# Shaping a nanobody against a bacterial RNA-binding protein

A tyrosine near the end of the target's chain offers a binder an aromatic ring, a hydroxyl group and the backbone of a strand. The target is an RNA-binding protein from Candidatus Magasanikbacteria, possibly just one domain of it, and the binder is a nanobody. Every structure and binding effect described here is computed, not measured.

Target sequence: MPLSFLGDTLKNRIAAQTPLKKQLQASRIVECAKELLLEMFGKEQERNIAALFLKNRTLTISCANSAVAQEVRLRQQEIVNGVNAKIGKNEVDRIRYLL

Starting nanobody: EVQLVESGGGLVQAGDSLRLSCTASGRTSSIDRTAWFRQAPGKEREFVSVIFWDDGITDYADSVRGRFSISADSAKNTVYLQMNSLKPEDTAVYYCAVGLKDEPPPTLFTSDYSHWGQGTQVTVSS

Backbone model:
Amino acid sequence: MPLSFLGDTLKNRIAAQTPLKKQLQASRIVECAKELLLEMFGKEQERNIAALFLKNRTLTISCANSAVAQEVRLRQQEIVNGVNAKIGKNEVDRIRYLL
Amino acid sequence: EVQLVESGGGLVQAGDSLRLSCTASGRTSSIDRTAWFRQAPGKEREFVSVIFWDDGITDYADSVRGRFSISADSAKNTVYLQMNSLKPEDTAVYYCAVGLKDEPPPTLFTSDYSHWGQGTQVTVSS
């Protein structure tokens, strides 16, 4: 039996349990991101920057205007590293920001 | 490499609609997102709209939100910008741009995009 078949079997078992587990994990990651953003940008920016959701290892962040988005863009690696540090695992690869 | 071609520009009157197309060729499977930017005479190129290919999420500049709509046809590797209720202020050269899957996906600034079309002129007369 090829090694890829064993890997596929394991993936299938994980996938059968994954919808609920992914929802709980993604929700926790978003909460960690909200905490990190508050720490990095301060309470006064709380209405201007919000973590929305995680999908495909991309964290989506809403920004109130382009000036705010520029600040997020300049610090994007710091955000990724900070969220992963709060989680204790590498779960976020990149961010995306929306107006 | 990815090549982009815009089409659909023209001269229209205020209140008219126009649809722009951006067709990608080459290594199109590497595209993460496609955006429209525009540049009016004497102004800097500014963000108009973006669509992400994997989940269909869209975003718009405030000046066009509610009037413009971005969509994609993956079978044709084409992104459309439907522009309704056009105003003279919308007069510009419109450019499409793509960001790749292996790049960080910022969205709003020209430096966030590595591949650009040559542009198509939209002129809106009053």

Residues are numbered sequentially along each chain, without an antibody numbering scheme. The nanobody's CDR3 loop lies across that tyrosine, Tyr97, and reaches a target helix carrying Ala69, Gln70 and Arg73. Its CDR2 loop meets the target's Phe53, Asn56, Arg96, Leu98 and Leu99. Each trial edits the best nanobody so far, called the parent sequence, and is compared with it.

## CDR3 beside the target's Tyr97 and Arg73

Trial 1. Thr107→Ser/Ser111→Asn, when placed in the starting nanobody, favorably shifts predicted binding. Ser107 keeps a hydrogen bond to the backbone of the target's Tyr97 but loses the one that Thr107 makes through its own backbone. Asn111 only grazes the target's Arg73, to which Ser111 is hydrogen bonded. The binder's Lys101 and Pro105 also lose contacts with the target's Arg94 and Ile95, respectively. These losses do not explain the gain, and neither edit can be credited alone. Both enter the parent sequence.

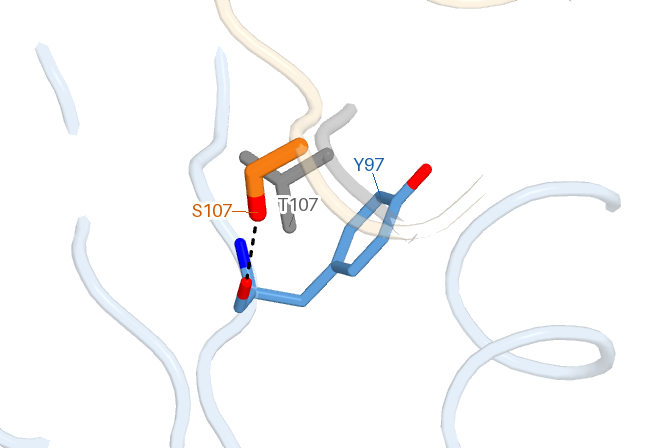
Thr107→Ser beside the target's Tyr97, with the old side chain in gray, the new one in orange and target residues in blue. Throughout, dashed lines are the polar contacts of just the one model drawn; a bond that most other predictions lack is treated as absent in the text.

Trial 2. The edit modeled here is Asp112→Thr, and it appears to impair binding severely. In the parent sequence, Asp112 rests against the target's Arg73, forms a salt bridge with it and hydrogen bonds to Tyr97. The variant has no reliable bound structure, so its contacts are unknown. Threonine is uncharged and branched near the backbone, and probably cannot replace a carboxylate that serves both partners.

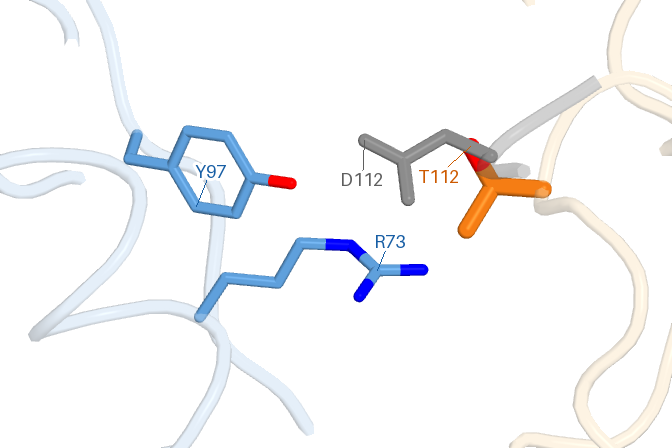
Asp112→Thr laid onto the parent's pose, with the target's Arg73 and Tyr97.

Trial 3. Introducing Phe109→His/Asp112→Val greatly decreases predicted affinity, and the nanobody cannot be placed with confidence. The parent's Phe109 lies against the target's Ala69, Gln70, Arg73 and Tyr97, bridging helix and strand. Histidine offers a smaller, more polar ring, while valine removes the charge facing Arg73. Either could contribute to the loss.

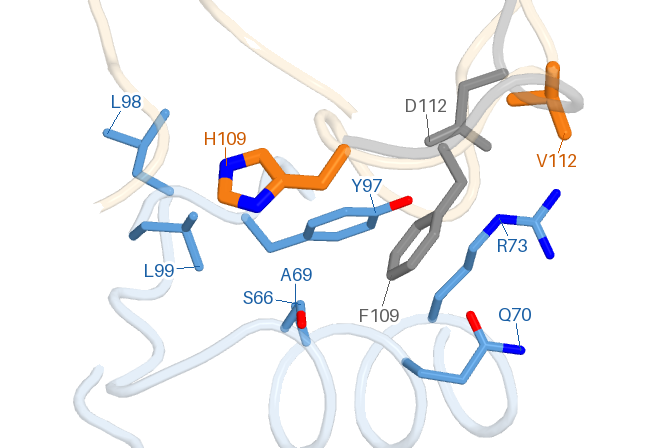
Phe109→His/Asp112→Val laid onto the parent's pose, with target residues including Ala69, Gln70, Arg73 and Tyr97.

Trial 4. With Phe109→Tyr present, the binder's hold on the target is expected to loosen. This edit adds only a hydroxyl, yet the binding mode becomes uncertain. One inference is that the ring's site between the target's helix and Tyr97 has little room, or no suitable partner, for a polar tip.

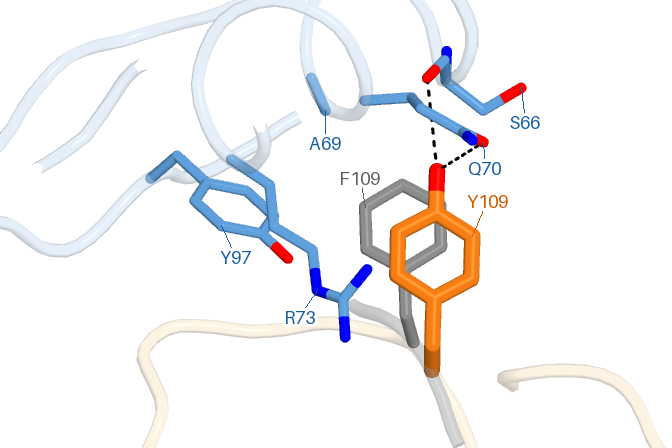
Phe109→Tyr with the target's Ser66, Ala69, Gln70, Arg73 and Tyr97.

## The target's helix and the strand around Arg96

Trial 5. Phe52→Met/Phe109→Leu, placed in the parent sequence, shifts predicted binding very unfavorably. The parent's Phe52, in CDR2, covers the target's Arg96 and Leu98, while Phe109 sits on the helix. Both replacements are hydrophobic, but neither has a flat aromatic face, and no dependable complex emerges. Shape may matter as much as hydrophobicity, though the two effects cannot be separated.

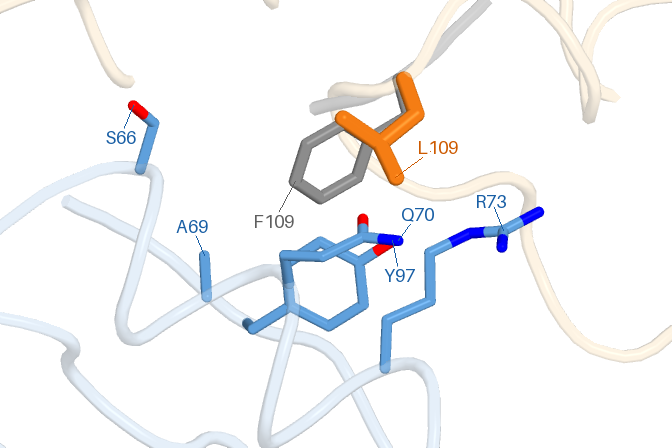
Phe109→Leu laid onto the parent's pose, with the target's Ser66, Ala69, Gln70, Arg73 and Tyr97.

Trial 6. Modeling Phe109→Tyr/Asp112→Gly suggests badly impaired binding, with no well-defined position for the nanobody. Glycine removes the side chain that engages the target's Arg73 and Tyr97. The setback is larger than with Tyr109 alone, which points to an added cost of losing Asp112.

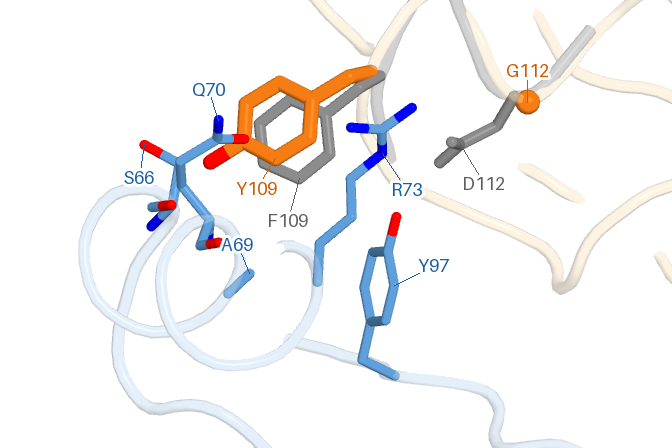
Phe109→Tyr/Asp112→Gly laid onto the parent's pose, with the target's Ser66, Ala69, Gln70, Arg73 and Tyr97.

Trial 7. Introducing Asp55→Trp/Asp112→Val sharply lowers predicted affinity. The two aspartates form salt bridges in the parent sequence, Asp55 with the target's Arg96 and Asp112 with its Arg73. Neither replacement carries a charge, and the variant's placement is unresolved. Since other edits at 112 are damaging, this says little about tryptophan at 55.

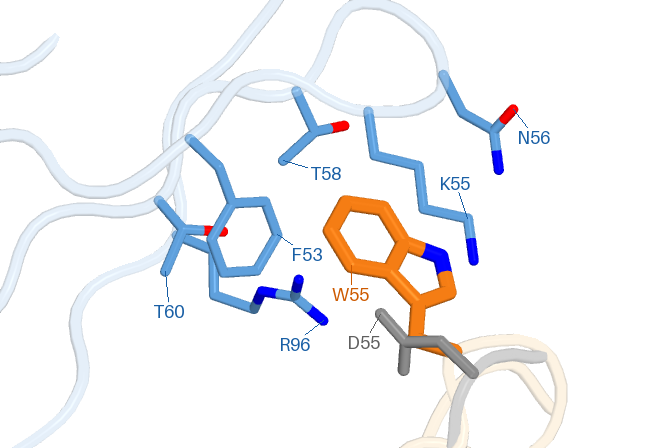
Asp55→Trp laid onto the parent's pose, with target residues including Phe53, Lys55, Asn56 and Arg96.

Trial 8. Once Asp112→Asn is present, the binder's hold is predicted to loosen greatly, again without a trustworthy bound structure. Asparagine nearly matches aspartate in size and can still hydrogen bond, but it is neutral. This is the clearest sign that the negative charge facing the target's Arg73 matters.

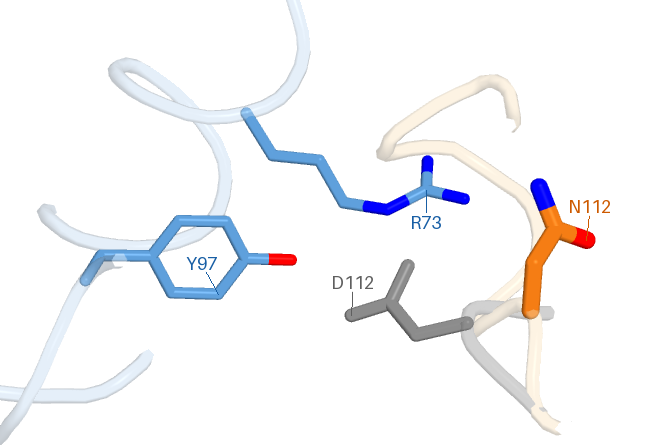
Asp112→Asn laid onto the parent's pose, with the target's Arg73 and Tyr97.

## CDR3 along the target's terminal strand

Trial 9. Pro106→Gly, set into the parent sequence, shifts computed binding favorably. Proline leans on the target's Tyr97, whereas glycine hardly reaches it. Elsewhere, the binder's Asp32 gains a salt bridge and its Glu103 a backbone hydrogen bond, both with the target's Arg94, and Pro105 regains contact with Ile95. The binder's Arg65 loses a hydrogen bond to the backbone of the target's Leu99. Removing proline's ring may let the loop settle better along the strand. Gly106 is carried forward.

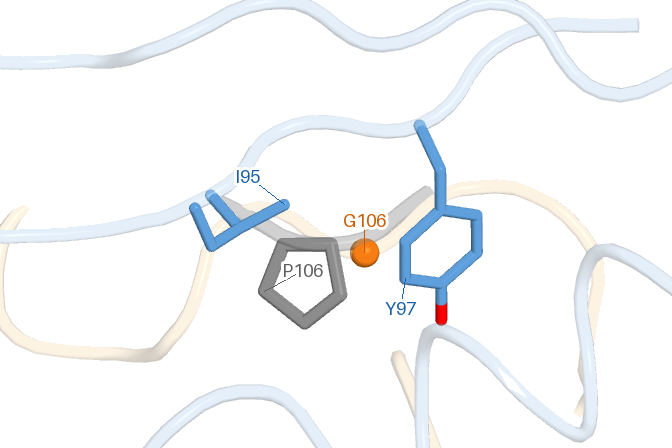
Pro106→Gly with the target's Ile95 and Tyr97.

Trial 10. Here the model carries Ser107→Asp/Phe109→Tyr, and binding appears heavily impaired, with no convincing arrangement of the partners. The parent's Ser107 hydrogen bonds to the backbone of the target's Tyr97, and its Phe109 now also touches Ser66. Aspartate may be poorly accommodated so close to the strand, but Tyr109 was already unfavorable in an earlier parent.

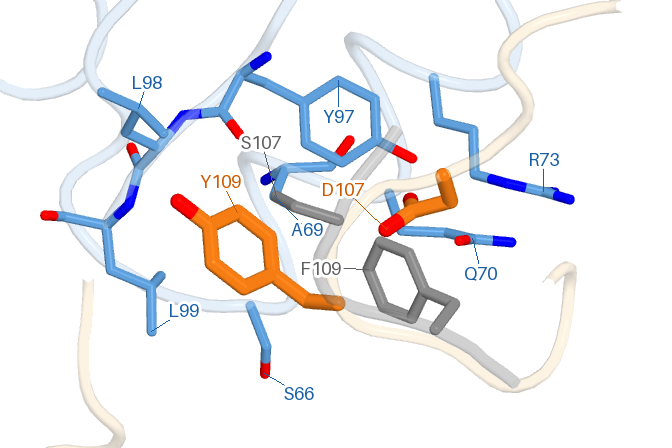
Ser107→Asp/Phe109→Tyr laid onto the parent's pose, with target residues including Ser66, Arg73 and Tyr97.

Trial 11. Introducing Ser107→Ile/Asn111→Ser causes a large drop in predicted affinity. Ile107 trades serine's hydrogen bond for one through its own backbone and presses on the target's Tyr97, while Ser111 restores the bond to Arg73. However, the binder's Phe109 loses the target's Ala69 and Tyr97, its Glu103 loses the bond to Arg94, and its Arg33 comes close to that similarly charged arginine. Attractive local contacts may come at the price of a displaced loop.

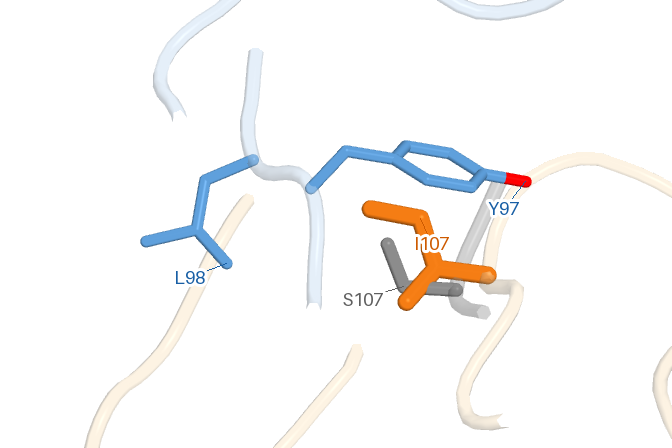
Ser107→Ile with the target's Tyr97 and Leu98.

Trial 12. Provided Asp55→Ser/Phe109→Thr is present, the hold on the target is expected to become much weaker. Serine cannot keep the salt bridge to the target's Arg96, and threonine is too small to cover the surface under Phe109. No credible complex is obtained, and either loss could be responsible.

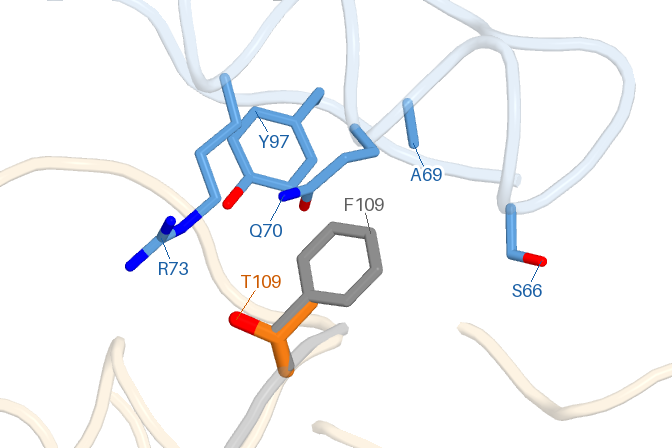
Phe109→Thr laid onto the parent's pose, with the target's Ser66, Ala69, Gln70, Arg73 and Tyr97.

Trial 13. Leu108→Tyr/Phe109→Trp, placed in the parent sequence, moves predicted binding in a strongly unfavorable direction. Tyr108 keeps leucine's contacts with the target's Tyr97 and Leu99, adds Leu98 and hydrogen bonds to the Leu99 backbone. Trp109 keeps most of phenylalanine's neighbors but loses Ser66. Meanwhile, the binder's Asp59 stops packing against the target's Leu98 and Leu99, its Glu103 loses the bond to Arg94, and its Arg33 again approaches Arg94. The larger rings may unseat other parts of the interface.

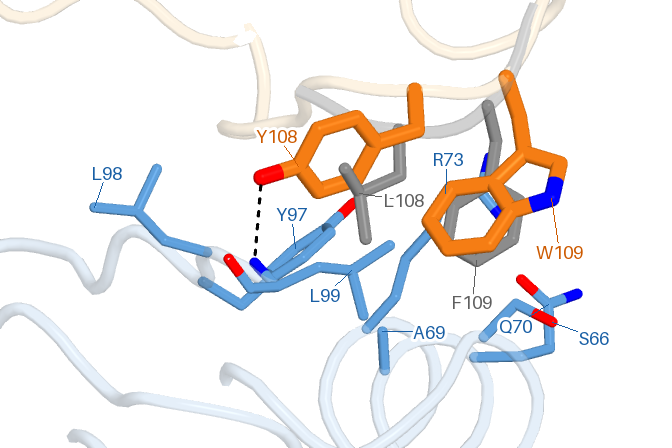
Leu108→Tyr/Phe109→Trp with target residues including Ala69, Arg73, Tyr97, Leu98 and Leu99.

## CDR2 and CDR3 around the target's Arg94 to Leu99

Trial 14. The case modeled is Ile57→Tyr/Asp59→Glu, and it appears to harm binding greatly. The parent's Ile57 fits against the target's Phe53 and Leu98. Its Asp59 touches Leu98 and Leu99 and hydrogen bonds to the latter's backbone. Both replacements are longer and might crowd this patch, but the variant's structure is too uncertain to confirm that.

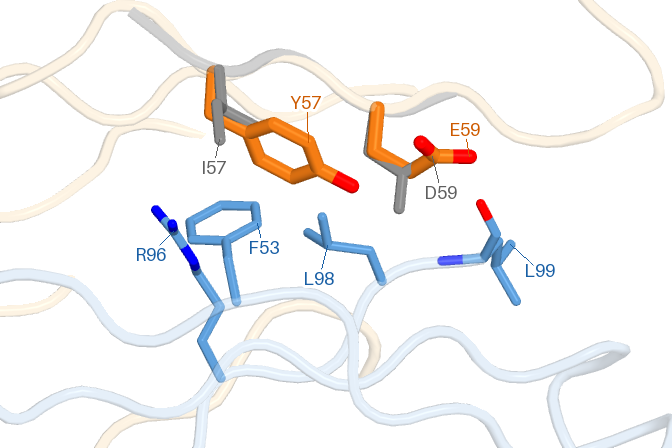
Ile57→Tyr/Asp59→Glu laid onto the parent's pose, with the target's Phe53, Arg96, Leu98 and Leu99.

Trial 15. Introducing Phe52→Asp/Glu103→Gln decreases predicted affinity. Asp52 forms a salt bridge with the target's Arg96 but gives up the ring's packing on Arg96 and Leu98. Gln103 loses the backbone hydrogen bond to the target's Arg94 and only brushes it. The new charge pair apparently fails to repay these losses, perhaps because the binder's Asp55 already pairs with Arg96 in the parent sequence.

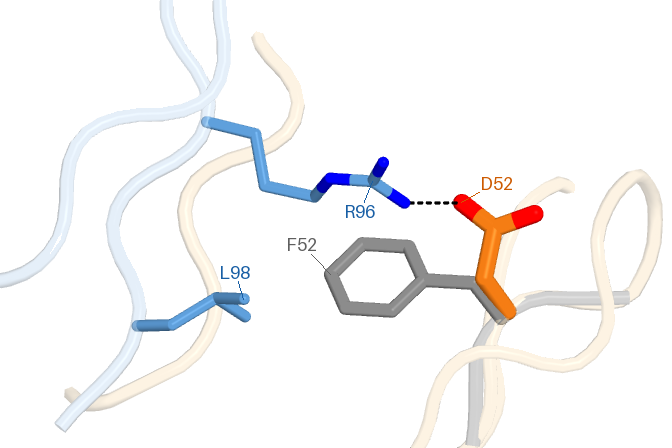
Phe52→Asp with the target's Arg96 and Leu98.

Trial 16. With Pro105→Tyr/Gly106→Ile present, the binder's hold is predicted to tighten greatly. Pro105 lies on the target's Arg94, Ile95 and Arg96, whereas Tyr105 rests on Arg73 and Gln76 of the helix. Ile106, replacing a glycine that scarcely meets the target, takes over the packing on Arg94 and Arg96 and forms a backbone-to-backbone hydrogen bond with Tyr97. The binder's Pro104 gains a backbone hydrogen bond to the target's Gln76.

There are losses too: the binder's Asp32 gives up its salt bridge, Leu108 leaves the target's Tyr97, and Ser107 exchanges its hydrogen bond to Tyr97 for packing. The loop seems to rearrange so that it grips both helix and strand. The gain belongs to the pair, and both edits are kept.

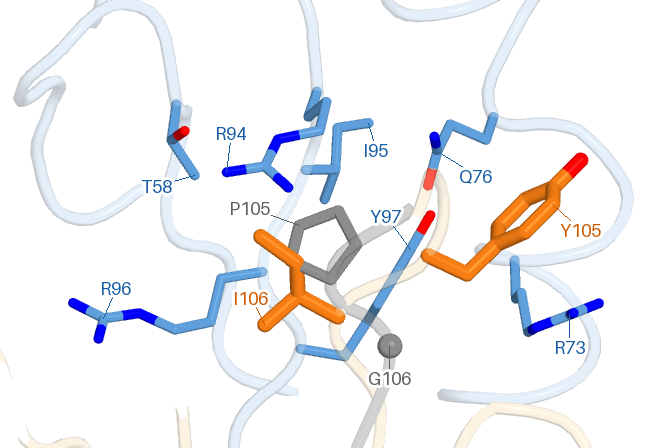
Pro105→Tyr/Gly106→Ile with target residues including Arg73, Gln76, Arg94, Arg96 and Tyr97.

## The whole interface

The design from trial 16 is the best overall, with a confidently modeled interface and far better predicted binding than the starting nanobody. It carries Pro105→Tyr/Pro106→Ile/Thr107→Ser/Ser111→Asn.

Final nanobody: EVQLVESGGGLVQAGDSLRLSCTASGRTSSIDRTAWFRQAPGKEREFVSVIFWDDGITDYADSVRGRFSISADSAKNTVYLQMNSLKPEDTAVYYCAVGLKDEPYISLFTNDYSHWGQGTQVTVSS

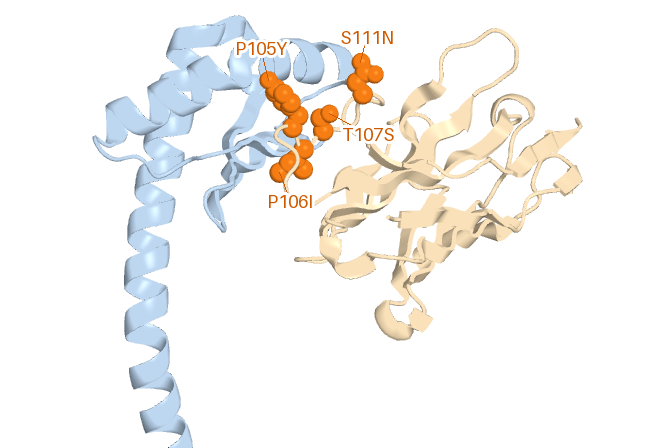
The final complex, with the target in pale blue, the binder in pale orange and side chains that differ from the start as orange spheres.

On the target's helix, the predictions favor a negative charge at binder position 112, facing Arg73, and phenylalanine at 109, against Ala69, Gln70 and Arg73. Even the close substitutes Asn112 and Tyr109 fare poorly on their own. They also favor aromatic Tyr105 on the target's Arg73 and Gln76 together with hydrophobic Ile106 on its Arg94 and Arg96, where the loop's backbone can pair with Tyr97. Small Ser107, Leu108 and Asn111 complete the preferred loop.

In CDR2, the favored design keeps Phe52 and Ile57 around the target's Leu98, Asp55 opposite Arg96 and Asp59 at Leu99, although these positions are only ever edited alongside others. The predictions argue against neutralizing Asp112, replacing Phe109, or adding bulk around the target's terminal leucines, and against accepting a new local contact that costs established ones elsewhere.